# A minibinder against a Bacillota AAA-type ATPase core domain-containing protein

Target sequence: MQGLLHSPKIIILDEPTGGLDPLMQQTFFEILKEENQRGATVLFSSHILSEVQKLCHRVAIIKEGRIIRIDTMASLQENMYLKVELETKDQLPETFLNEAMSNPKIIDHNLSFMYKGDTNELIAKLAQLDVVRISMSEPDLEEIFMHYYEKE

Starting binder: EKSEAEVVVEAMREELKEGYNVIFLLDDGGAVAFRPPKDTENLEELVDELSEEVYEFFEELEQ

All structures and binding changes here are computed predictions, not measurements.

## The strands and their neighboring loops

The first variant changes the binder from V to T at position 7, L to I at 25 and A to L at 33. V7 touches target I62, G65 and I67, L25 touches V59, I61, L141 and F145, and A33 touches F44 and V52. The combination is predicted to destabilize the complex severely. No reliable pose emerges, so crowding at 33 is only one possible cause.

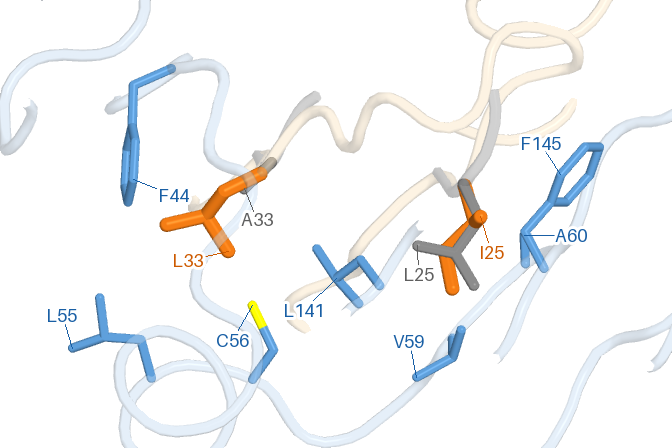
L to I at 25 and A to L at 33 near target F44, V59, L141 and F145, with old side chains gray, new ones orange and target residues blue. Dashes in these pictures mark polar contacts in a single prediction; the text goes by what most predictions agree on, which may be fewer bonds.

Again from the start come I to A at position 23, A to G at 33 and R to L at 35. I23 contacts target V52, Q53, C56 and L141, A33 contacts F44 and V52, and R35 hydrogen-bonds to N36 and the L55 backbone. This variant is predicted to stabilize the complex and becomes the best design so far. Backbone pairing survives at all three positions, A23 still touches target C56, and L35 packs against N36, V42 and F44. Leucine may suit that largely nonpolar patch, and smaller residues may let the strands settle, but their contributions cannot be separated.

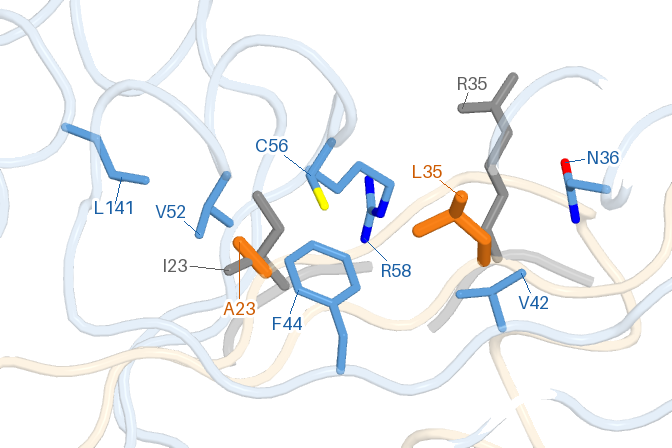
R to L at 35 and I to A at 23, with target N36, V42, F44, V52 and C56.

Next are Y to N at position 20, D to E at 27 and E to P at 41. Y20 rests on target R58, D27 grazes I62, K63, F145 and Y149, and E41 has no lasting contact. Predicted stability is essentially unchanged, and the substitutions are set aside. E27 reaches target K63 and the E64 backbone, but binder D28 loses its hydrogen bond to H47, so gains and losses may cancel.

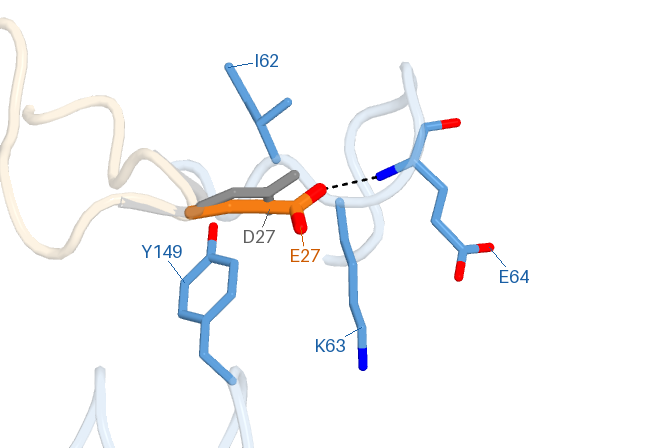
D to E at 27, with target I62, K63, E64 and Y149.

Another variant combines K to Y at position 2, M to F at 12 and L to Y at 25. K2 and M12 only brush target G65 and L43, respectively, while L25 sits against V59, L141, F145 and Y149. The set is predicted to destabilize the complex greatly. Y2 and F12 make no steady target contact, and Y25 trades target V59 and Y149 for L49 and I61. A large ring with a hydroxyl may fit this hydrophobic pocket poorly, though the other substitutions could contribute.

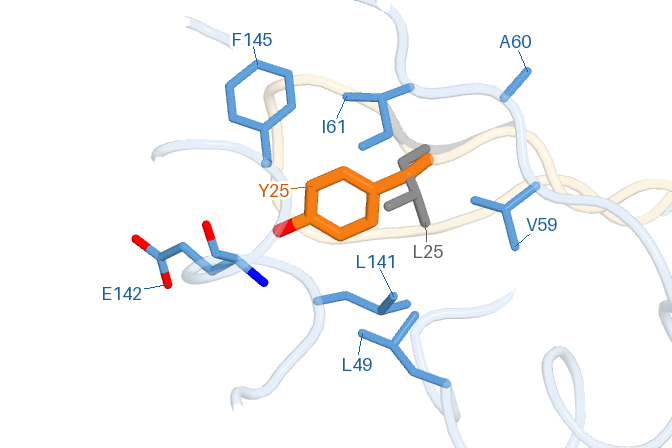
L to Y at 25, among target L49, V59, I61, L141 and F145.

V to M at position 7 comes with V to M at 22 and K to Q at 38. V7 lies on target I62 and G65 through I67, V22 touches R58, and K38 packs against and hydrogen-bonds to N36. Together they are predicted to destabilize the complex. M7 loses target I62, M22 still meets R58, and Q38 keeps only the hydrogen bond. Thinner packing may be responsible.

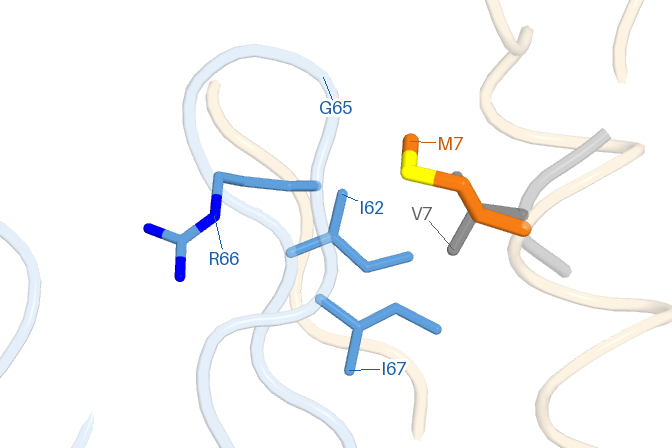
V to M at 7, with target I62, G65, R66 and I67.

P to R at position 36 replaces a loop residue whose backbone hydrogen-bonds to target N36. The substitution is predicted to stabilize the complex and joins the best design so far. R36 makes the same bond and no side-chain contact, while binder E15 gains target R58 and binder L25 gains L49 and I61. Local contacts do not explain the improvement; removing proline's constraint may let the binder seat better.

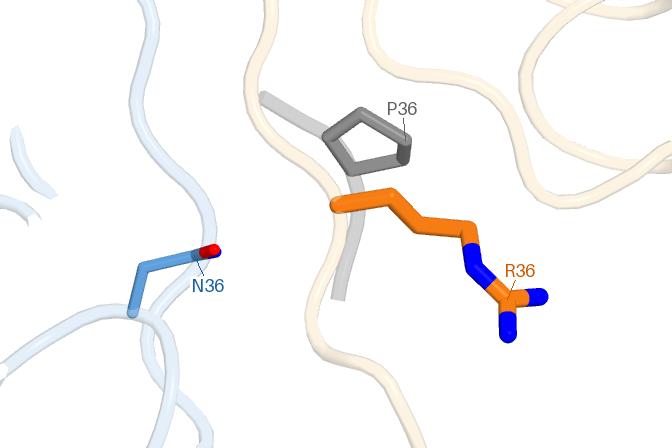
P to R at 36, beside target N36.

On this new background come E to N at position 4, L to T at 25 and A to G at 31. E4 touches target I62, L25 fills its hydrophobic pocket, and A31 pairs with the S46 backbone and touches V52. The variant is predicted to destabilize the complex. N4 hardly reaches target I62, T25 loses V59 and I61, and G31 loses V52. All three shed packing, a plausible shared cause.

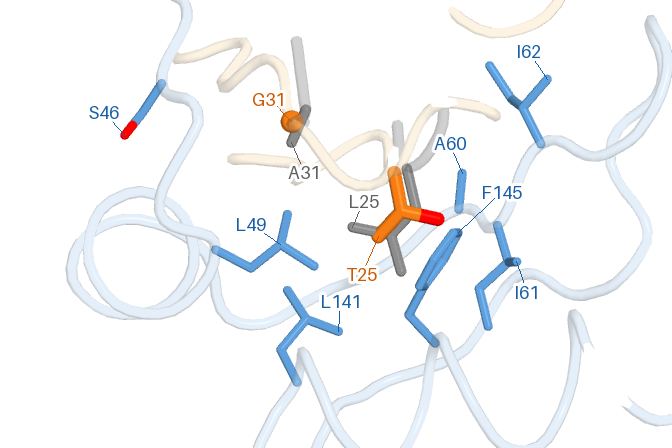
L to T at 25 and A to G at 31, with target S46, L49, I61, L141 and F145.

R to F at position 36 revisits the residue held to target N36 by its backbone. The complex is predicted to be about as stable, and arginine stays. F36 keeps the bond. Since such different side chains perform alike, the earlier gain probably owes more to losing proline than to adding charge.

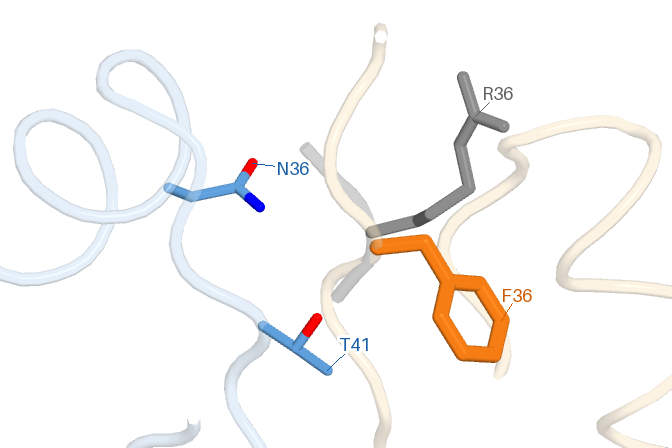
R to F at 36, with target N36 and T41.

## The helices and the strand edges

The next variant carries E to Q at position 4, F to I at 24 and L to K at 61. E4 contacts target I62, F24 covers A60 and I62, and L61 skims D14. No appreciable change in stability is predicted, and it is not kept. I24 preserves the packing and K61 forms a salt bridge with target D14, but Q4 loses its contact. An exposed salt bridge may add little, or be offset here.

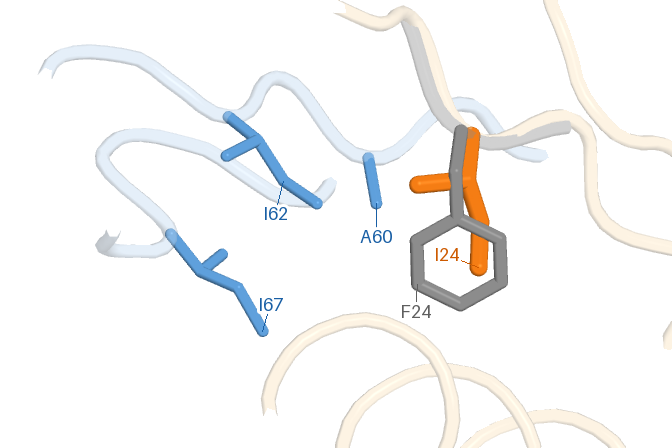
F to I at 24, with target A60, I62 and I67.

L to Y at position 26, L to D at 35 and R to S at 36 follow. L26 lightly touches target I62, F145 and Y149, L35 packs against N36, V42, F44 and L55, and R36 bonds to N36 through its backbone. These are predicted to destabilize the complex sharply. Y26 stays marginal and S36 hydrogen-bonds to target T41, while D35 keeps backbone bonds but loses all its packing. A carboxylate on that nonpolar patch is the likeliest, though not isolated, cause.

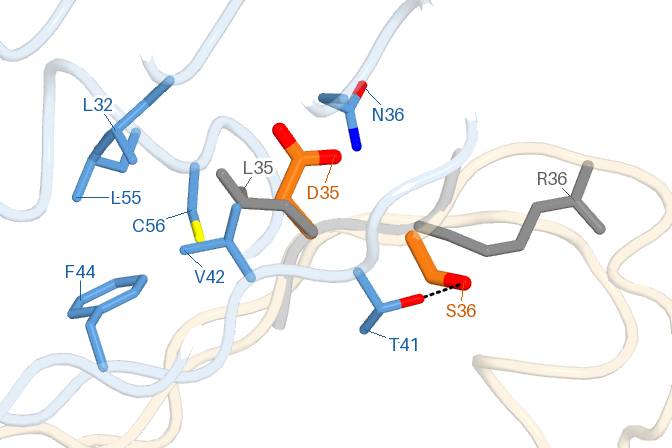
L to D at 35 and R to S at 36, with target N36, T41, V42, F44 and L55.

F to L at position 57 alters a second-helix residue spanning target I12, L13, D14, L43 and S45. Predicted stability holds about level, so phenylalanine remains. L57 gives up target I12 and L13, but binder V54 picks up L43. The site apparently accepts a smaller hydrophobic side chain.

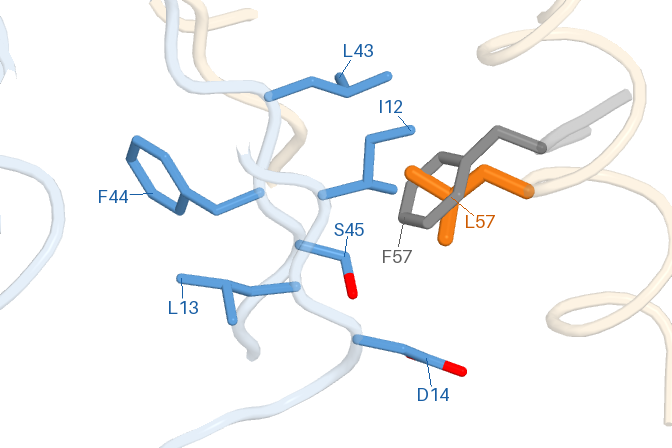
F to L at 57, with target I12, L13, D14, L43 and S45.

E to S at position 4 is paired with A to I at 23 and L to F at 46. E4 touches target I62, A23 touches C56, and L46 lies on I10 and T41. The result is predicted to destabilize the complex strongly. S4 nearly loses contact, F46 keeps the same partners, and I23 regains target V52 and L141. Meanwhile binder L25 loses target L49 and binder A31 loses V52. Bulk at 23 may displace its neighbors, consistent with the earlier gain that included alanine, although neither variant isolates this position.

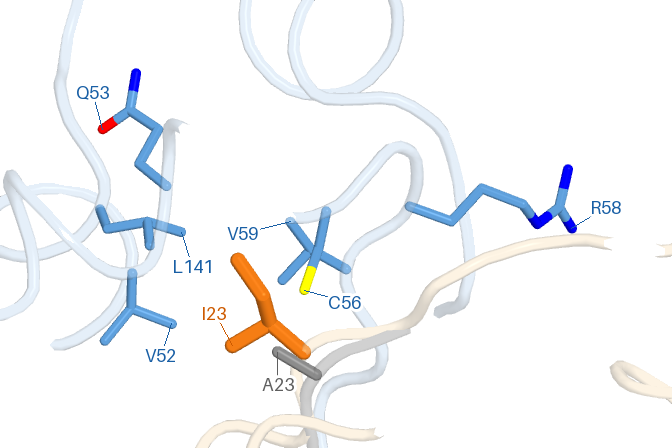
A to I at 23, with target V52, C56, V59 and L141.

E to Y at position 15 replaces a first-helix residue that packs against target R58 and I70 and forms a salt bridge with R58. This is predicted to destabilize the complex. Y15 retains only target I70, which suggests that the charge pairing matters.

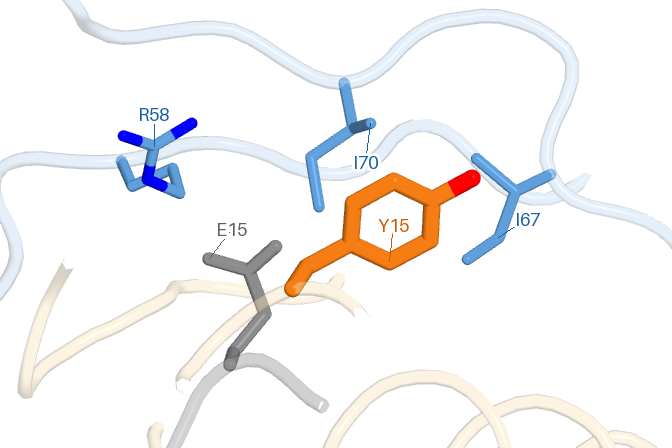
E to Y at 15, with target R58, I67 and I70.

## The periphery and the strand pairing

D to N at position 28 changes a loop residue in faint contact with target H47. The prediction is effectively neutral, and aspartate stays. N28 is equally distant, so charge here seems to matter little.

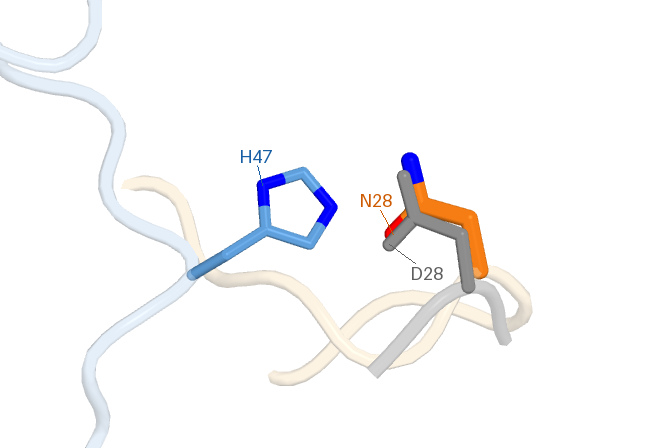
D to N at 28, beside target H47.

V to I at position 7 enlarges a residue that now touches only target I67. Stability is predicted to remain much the same, and valine is retained. I7 adds target I62 and G65, but extra packing at this edge evidently brings little.

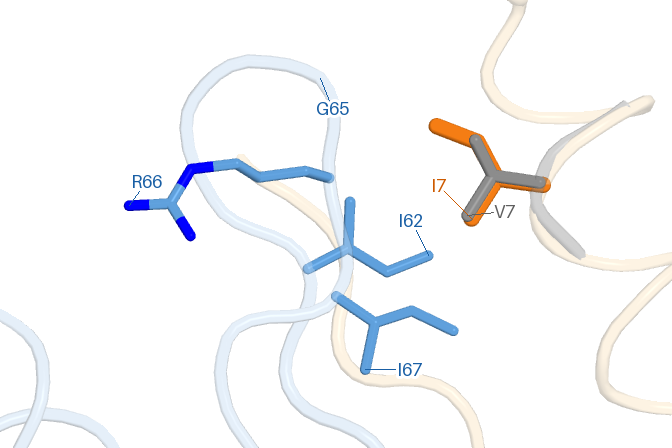
V to I at 7, with target I62, G65, R66 and I67.

F to L at position 24 comes with A to E at 31 and L to N at 46. F24 covers target A60 and I62, A31 pairs with S46 and touches V52, and L46 rests on I10 and T41. The variant is predicted to destabilize the complex drastically. Without a trustworthy pose, the new contacts are unknown. Putting a charge at 31 and a polar group at 46 against nonpolar surfaces may be the cause.

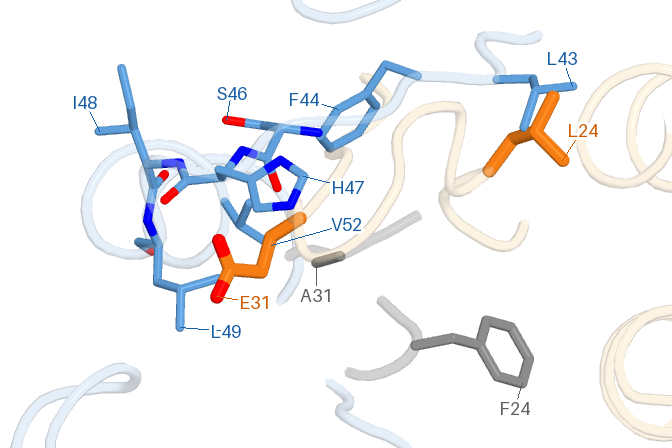
A to E at 31 and F to L at 24, laid onto the earlier design's pose, with target F44, S46, L49 and V52.

## What the target favors

The best design overall carries I to A at position 23, A to G at 33, R to L at 35 and P to R at 36, and its interface is predicted with confidence.

Final binder: EKSEAEVVVEAMREELKEGYNVAFLLDDGGAVGFLRPKDTENLEELVDELSEEVYEFFEELEQ

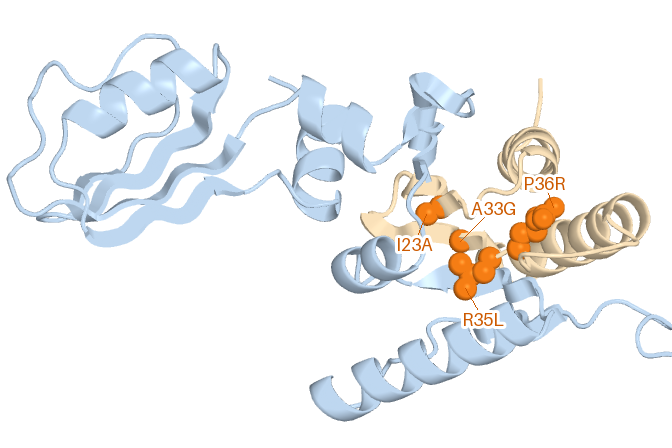
The final complex, with the target pale blue, the binder pale orange and side chains that differ from the start as orange spheres.

The predictions favor two binder strands pairing with the target's backbone: positions 23 and 25 with target R58, A60 and I62, and positions 31, 33 and 35 with target S46, F44 and V42. They favor small side chains at 23, 31 and 33, leucine at 25 in the pocket around target L141 and F145, and leucine at 35 against target V42 and F44. These preferences come from combined substitutions and remain tentative.

Single substitutions give firmer support for glutamate at 15 facing target R58, and for arginine or phenylalanine over proline at 36. Binder positions 7, 24 and 57 accept alternative hydrophobic residues, while leucine at 46 covers target I10 and T41. The predictions argue against bulk at 23 or 33, replacing leucine at 25, and charged or polar groups at 31, 35 or 46. Extra contacts at the rim offer little predicted gain.